# Mutating a minibinder against a cupin domain-containing protein

The target is a cupin domain-containing protein from Eubacteriales.

Target sequence: MKADLVDNYLLSNIFQKLPDASEFECEEDLLTKGPLRISRILSRGQTSQVYEQEEDEWVMLLVGEAEIAFPDEHGHSIALRSGDFIFLQAGRRHQVTRTSDPCLWLCVFFAADSE

Starting binder: GITLRYELTRTVDEDGVVHYQLKYRLTTPLGNTVTMRVRAPGVSEDRFLEVAEAVIRETAREILEDEEEAAR

Predicted complex (target, then binder):
């Protein structure tokens, strides 16, 4: 009865119609299909809590700069700039400790392999 | 009318810092949806909810505008 969203105009641009993230970080789902979720995140200097997630995540920084820390790995951190991407395996605790203003991410979440 | 579903999450991290997240989904009468998550650490619940209301209102305006553009 209820149809999935079907639209003749599927073209979208990840850089357009960005939310106002001046006071808060904003994540928008771009596609949800079964266990697959693709989102964009706009940050403007915000940091995050420590995440420990059940999904695998591939994340690319599109605009700006950021730092991600891995608290369980001797406090190791990495710096990212536009075009950098990283795989964050399910269960790997991580925390965004710095974002530029602006900082735009493309995130792809999917089910972790059982192997 | 637009349908709104939301989930407000409050967590306290290892340092005692309170983190709020609002996940919300707006659905137009035509069935078009947008799902958003907003996060604002270090603010009071009242301030977070005030900001969340404004963000939801803006999201509703934008999805209806996009729907009108796509229908042309």
């Amino acid at each position: 009865m209820k149809a999935d969203l079907v639209d003749n105009y599927l073209l979208s641009n990840i850089f357009q119609k960005l939310p106002d993230a001046s006071e808060f970080e904003c994540e928008e789902d771009l596609l949800t299909k079964g266990p697959l979720r693709i989102s964009r995140i706009l940050s403007r200097g915000q940091t995050s809590q420590v995440y420990e997630q059940e999904e695998d995540e591939w994340v690319m920084l599109l605009v700006g700069e950021a730092e991600i820390a891995f608290p369980d790995e001797h406090g190791h951190s990495i710096a990212l700039r536009s075009g950098d991407f990283i795989f964050l395996q399910a269960g790997r605790r991580h925390q965004v400790t710095r974002t530029s203003d602006p900082c735009l991410w493309l995130c792809v979440f999917f089910a972790a392999d059982s192997e | 009318g637009i349908t709104l579903r939301y989930e407000l999450t409050r967590t306290v991290d290892e340092d005692g810092v309170v983190h709020y997240q609002l996940k919300y989904r707006l659905t137009t009468p035509l069935g078009n949806t947008v799902t958003m998550r907003v996060r604002a650490p270090g603010v009071s619940e009242d301030r977070f909810l005030e900001v969340a209301e404004a963000v939801i209102r803006e999201t509703a305006r934008e999805i209806l505008e996009d729907e009108e553009e796509a229908a042309r």

All structures here are predicted, and each verdict on binding is computed from them rather than measured.

## 1. R37D/A70V

The starting binder is the first template, meaning the best design so far. Its R37, on strand 3, pairs backbones with target E27 and forms a salt bridge with D29, close to the target's own R37. Binder A70, on the helix, has no stable contact.

The predicted effect of R37D/A70V on binding is a large reduction, so the template stays. D37 keeps the backbone bond but loses the salt bridge and brings negative charge beside target E27. That probably outweighs the new contact between V70 and target L10.

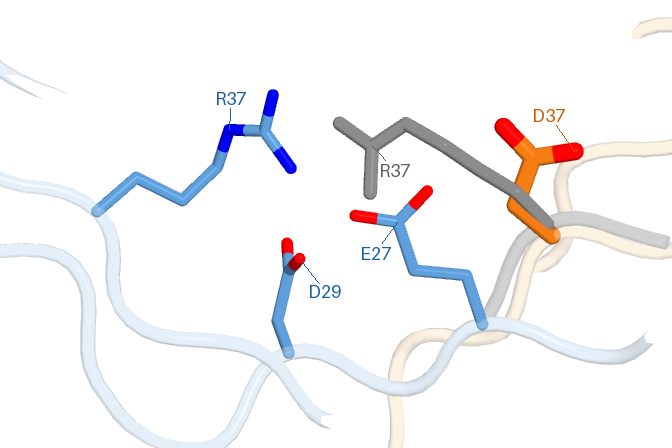
R37D, with the old side chain in gray, the new one in orange, and target E27, D29 and R37 in blue. Throughout, dashed lines are the polar contacts of just the one model drawn; the text follows the consensus of the predictions, so the two can differ.

## 2. V38A/A40L

Both positions lie on strand 3, where V38 rests against target F24 and C26, and A40 against F24.

With V38A/A40L, binding is expected to decrease, and the pair is dropped. Both new residues reach target F24, but A38 loses C26. Shortening one side chain may leave a gap, while lengthening the other may crowd the aromatic ring.

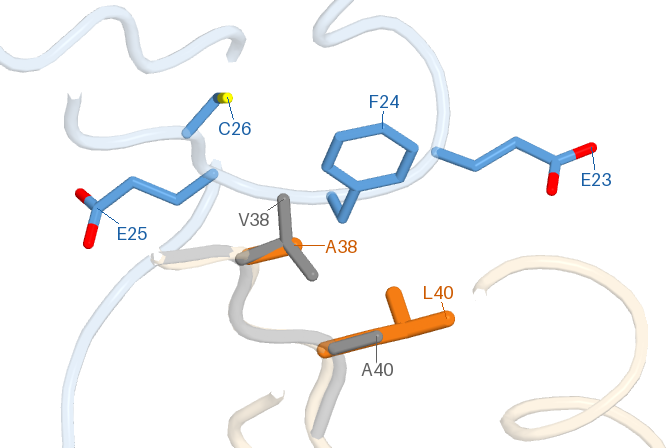
V38A/A40L beside target E23, F24, E25 and C26.

## 3. M36H/R39L/D66N

On strand 3, M36 lies against target P19 and E28. Binder R39 pairs backbones with target E25, forms salt bridges with E25 and E27, and hydrogen-bonds to Y51. On the helix, D66 pairs with target K17.

For M36H/R39L/D66N, the prediction is that binding worsens greatly, and the template stands. The binder cannot be placed reliably, so its new contacts are unknown. Removing two charges that formed salt bridges is a plausible cause, though no single mutation can be blamed.

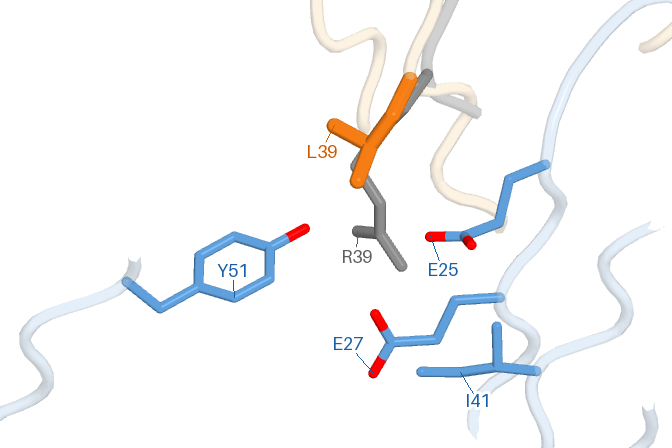
R39L laid onto the template's pose, with target E25, E27, I41 and Y51.

## 4. R39N/A40F

In the template, R39 bridges target E25 and E27, while its neighbor A40 sits against target F24.

Due to R39N/A40F, the modelled interaction is severely undermined, and neither mutation is kept. N39 retains the backbone pairing and hydrogen-bonds to target E25, but a short, neutral amide probably cannot replace two salt bridges. F40 still meets target F24, while binder V38 loses target C26.

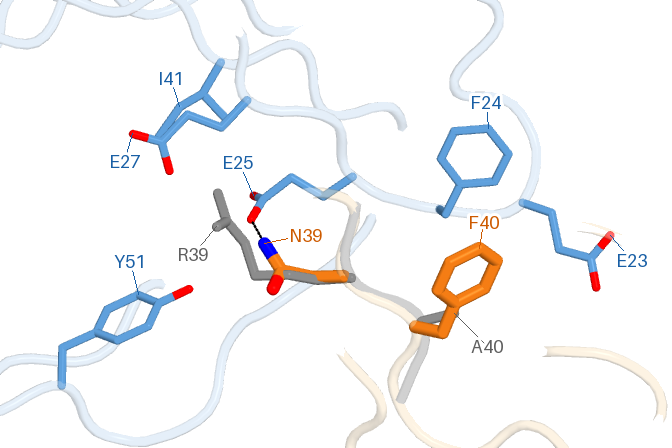
R39N/A40F among target E23, F24, E25, E27, I41 and Y51.

## 5. G31V/A40H

G31, early in strand 3, has no lasting contact with the target, whereas A40 touches target F24.

The computed effect of G31V/A40H is a large reduction in binding, leaving the template unchanged. No dependable pose emerges. Histidine may be too bulky beside F24, or valine may strain a backbone shape that glycine permits.

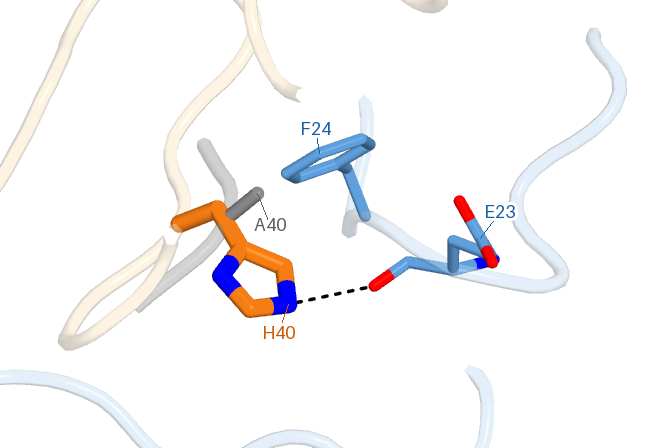
A40H next to target E23 and F24.

## 6. T33V/T35I

Of these two strand 3 threonines, T33 has no stable partner, while T35 lies against target D29 and pairs with its backbone.

With T33V/T35I, binding is expected to increase, and this design becomes the template. I35 keeps the same contacts, and V33 gains no steady ones. Elsewhere, binder V43 meets target F24 and binder V51 meets target E23, while V38 loses target C26. Both new residues are hydrophobic and favor strands, so they may steady the pairing edge, but their own contacts do not explain the gain.

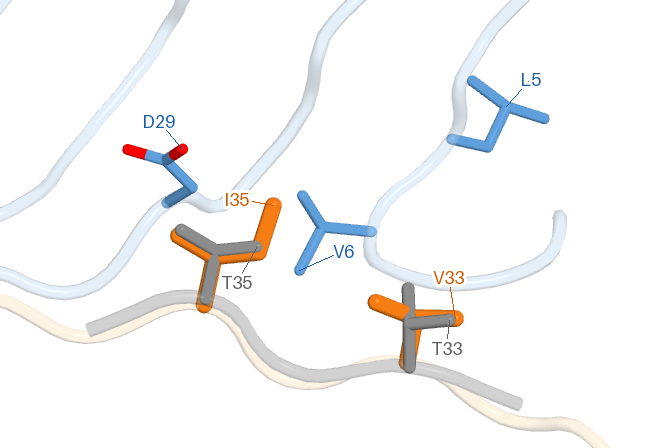
T33V/T35I with target L5, V6 and D29.

## 7. R37W/A40V

Binder R37 lies along target E27 and forms a salt bridge with D29, and binder A40 contacts target F24.

For R37W/A40V, predicted binding worsens sharply, and both mutations are discarded. The model gives no trustworthy placement. Tryptophan cannot supply arginine's charge, and branched valine may fit poorly at position 40, so either could contribute.

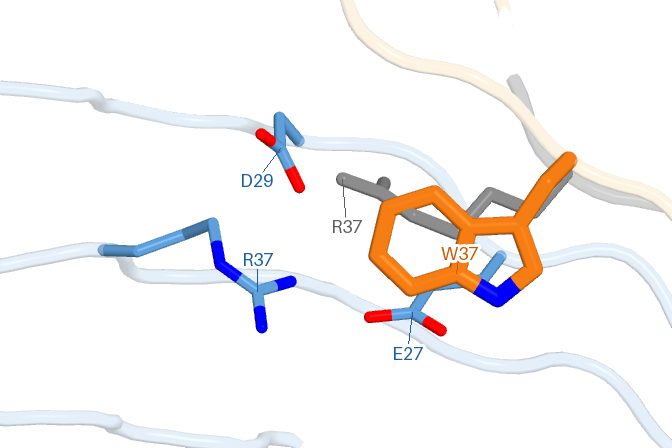
Binder R37W near target E27, D29 and R37.

## 8. T11V/V38A

T11, on strand 1, only grazes target Q49 in this template, while V38 leans on target F24.

Due to T11V/V38A, the predicted interaction is greatly weakened, so the template is retained. The pose is too uncertain to read. Both designs containing V38A fare worse, hinting that valine's bulk or strand preference matters, though losing the T11 hydroxyl may also count.

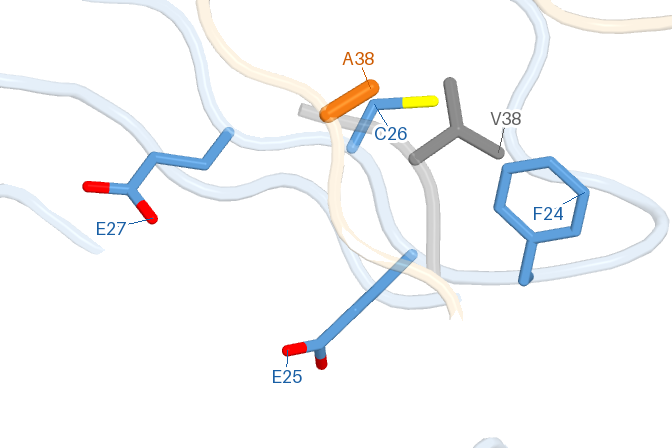
V38A alongside target F24, E25, C26 and E27.

## 9. A40M/V51F

A40 on strand 3 and V51 on the helix both touch target F24, and V51 also touches target E23.

The effect of A40M/V51F on computed binding is a steep reduction, and the pair is set aside. There is no reliable pose to inspect, but enlarging two side chains around the same ring probably overfills the space.

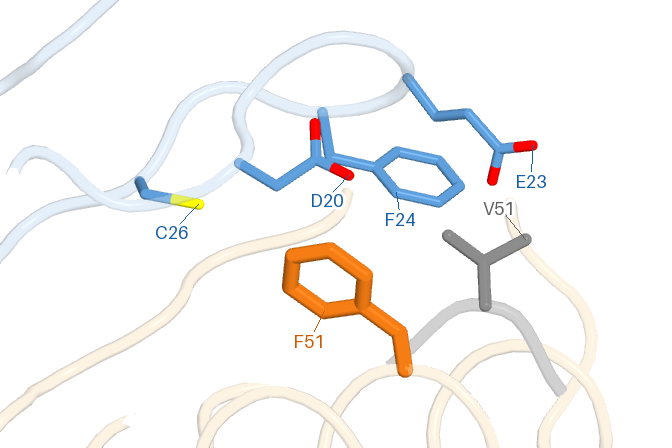
V51F with target D20, E23, F24 and C26.

## 10. A54R/V55N/E62N

All three positions are on the helix. V55 brushes target D20 and C26, while A54 and E62 make no persistent contact.

With A54R/V55N/E62N, binding is expected to increase, and all three enter the template. N55 remains a marginal contact, R54 and N62 have no steady partners, and binder E58 now lies near the like-charged target D20. These contacts do not account for the gain. One possibility is that a less negative helix suits this acidic surface.

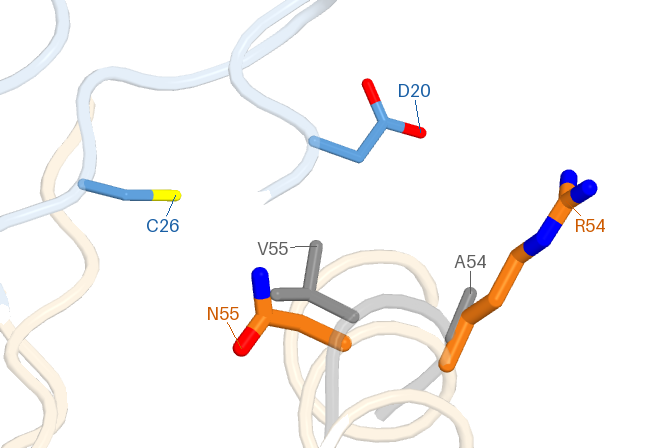
A54R/V55N near target D20 and C26.

## 11. L4V/E45R

Neither L4 on strand 1 nor E45 on the helix consistently touches the target.

For L4V/E45R, predicted binding holds about level, and the template stays. The new residues also lack steady contacts, although binder R39 now rests against target E25. Adding positive charge apparently does not help at every position.

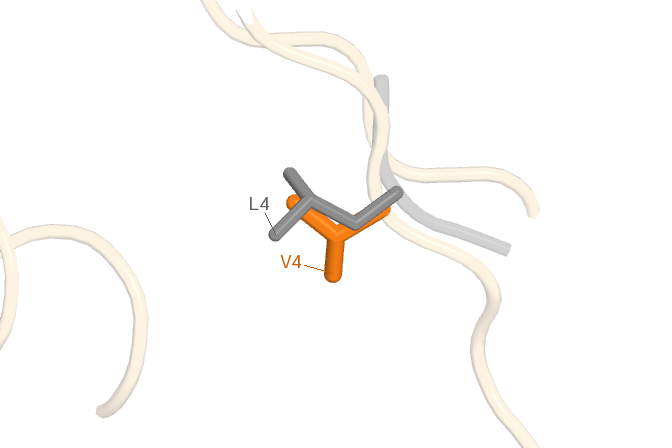
L4V, with no target residue close enough to be drawn.

## 12. R37E/V38N

Binder R37 engages target E27 and D29, and the adjacent V38 sits against target F24.

Due to R37E/V38N, the modelled interaction is badly undermined, and neither is carried forward. E37 keeps its backbone bond but loses the salt bridge and faces the like charge of target E27. N38 only skims target F24, E25 and C26. As with R37D, repulsion is a likely cause, perhaps compounded by looser packing.

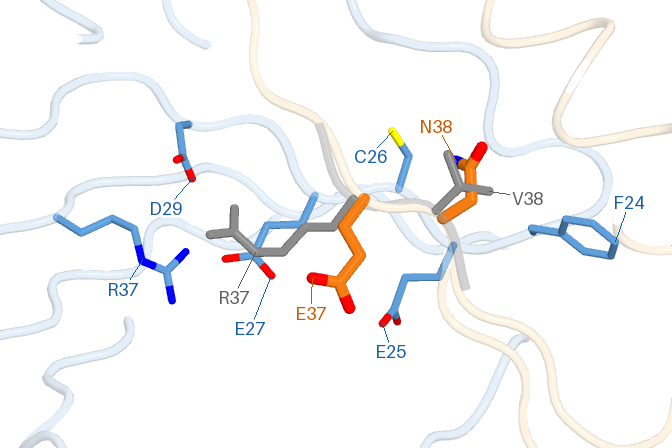
Binder R37E/V38N with target F24, E25, C26, E27, D29 and R37.

## 13. V33R/R39Y

V33 lightly touches target D4, L5 and V6. Binder R39 holds salt bridges to target E25 and E27 and a hydrogen bond to Y51.

The predicted effect of V33R/R39Y is a large reduction in binding, so the template stands. R33 finds no stable partner. Y39 keeps the backbone pairing, lies against target E25 and hydrogen-bonds to E27. As with R39N, neutral hydrogen bonds seem a poor substitute for a positive charge between two glutamates.

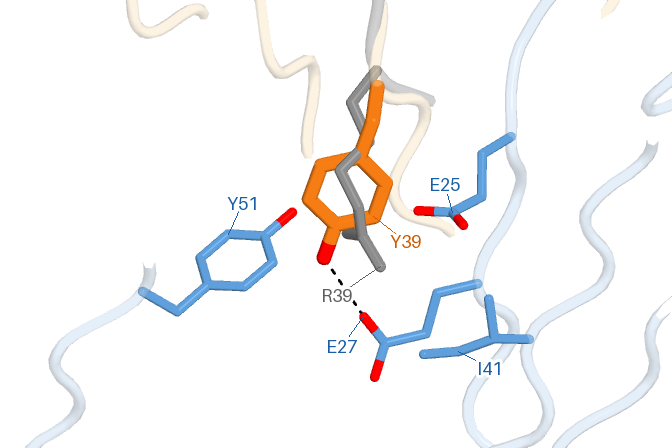
R39Y among target E25, E27, I41 and Y51.

## 14. A40G/G42S

A40 rests on target F24, while G42, in the following loop, has no regular contact.

With A40G/G42S, binding is expected to increase, making this the new template. G40 only brushes target F24, and S42 now lies against it. Binder R39 and N62 gain packing with target E25 and K17, respectively, while binder M36, R37 and V38 each lose a contact. Every larger residue tried at position 40 belongs to a poorer design, so removing the methyl group may let the binder settle around F24.

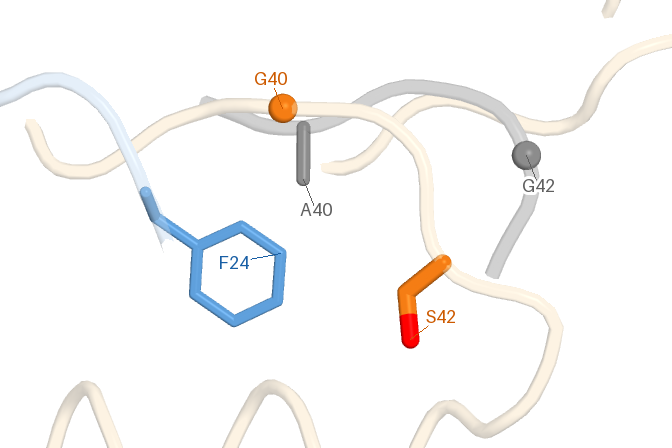
A40G/G42S beside target F24.

## 15. H19R/V33T/S42G

H19, on strand 2, lies against target Q49. V33 grazes target L5 and V6, and S42 touches target F24. These last two revert to their starting residues.

For H19R/V33T/S42G, computed binding roughly holds, and the template is kept. R19 and T33 make much the same contacts as before. G42 loses target F24, but binder V38 regains it and binder V34 meets target E28. This hints that T35I and A40G matter more than the mutations they arrived with, although H19R could be masking a loss.

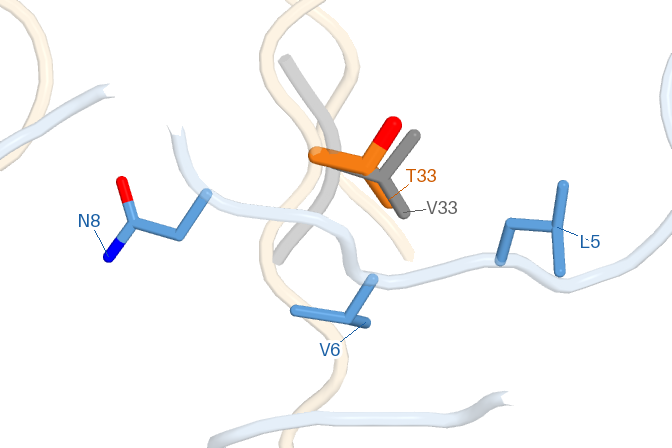
V33T near target L5, V6 and N8.

## 16. V34H/I35H/F48L

On strand 3, V34 skims target E28, while I35 now nestles against target D4, V6 and D29. On the helix, F48 meets target F24.

Due to V34H/I35H/F48L, the predicted interaction is much weaker, and all three are dropped. H35 keeps its contacts with target D29 but loses D4 and V6. H34 only grazes target E28 and D29, and L48 still reaches target F24. Lost isoleucine packing is a reasonable explanation, though the other mutations may contribute.

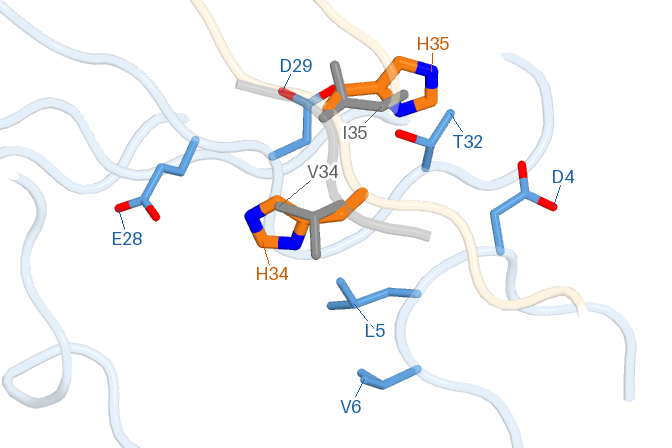
V34H/I35H with target D4, L5, V6, E28, D29 and T32.

## 17. D13H/G40D

D13, on strand 1, makes faint contact with target Q49, as G40 does with target F24.

The effect of D13H/G40D on predicted binding is a large reduction, and the template remains. No reliable pose is found. Aspartate may crowd target F24 and be repelled by nearby E23, although its effect cannot be separated from that of D13H.

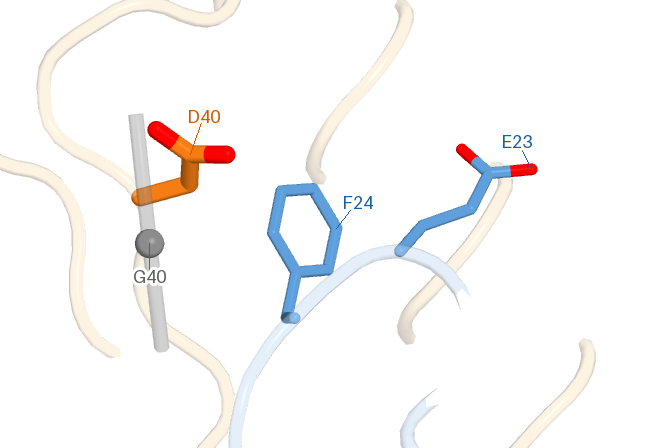
G40D next to target E23 and F24.

## The final binder

Design 14 is the best overall. It carries T33V/T35I/A40G/G42S/A54R/V55N/E62N and is predicted to bind far better than the starting binder, with a confidently modelled interface.

Final sequence: GITLRYELTRTVDEDGVVHYQLKYRLTTPLGNVVIMRVRGPSVSEDRFLEVAERNIRETARNILEDEEEAAR

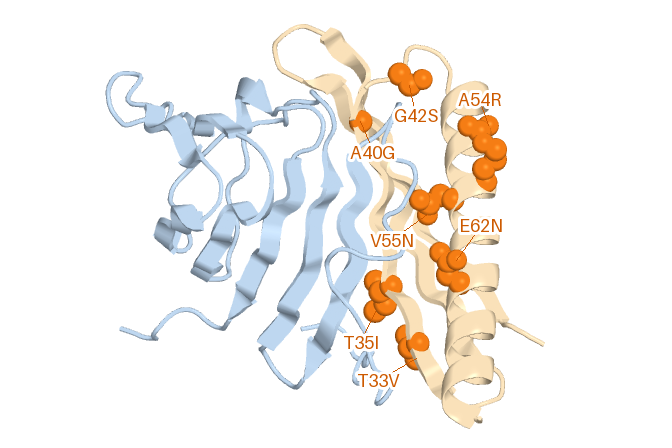
The whole final complex, with the target in pale blue, the binder in pale orange and side chains that differ from the start as orange spheres.

## What this target wants from a binder

The predictions favor a binder strand whose backbone at positions 35, 37 and 39 pairs with target D29, E27 and E25. Arginines at 37 and 39 complement that acidic row, and isoleucine at 35 adds packing against target D4 and V6.

Around target F24, the models favor a very small residue at binder position 40, with hydrophobic F48 and V51 packing from the helix. Support comes from binder R47 and D66, which form salt bridges with target E23 and K17, from M36 against target E28, and from T11 and H19 at target Q49.

Because every design changes several residues, these preferences are inferences. The predictions argue against acidic or neutral replacements at binder positions 37 and 39, anything larger than alanine at 40, a smaller or polar substitute for V38, and histidine in place of I35.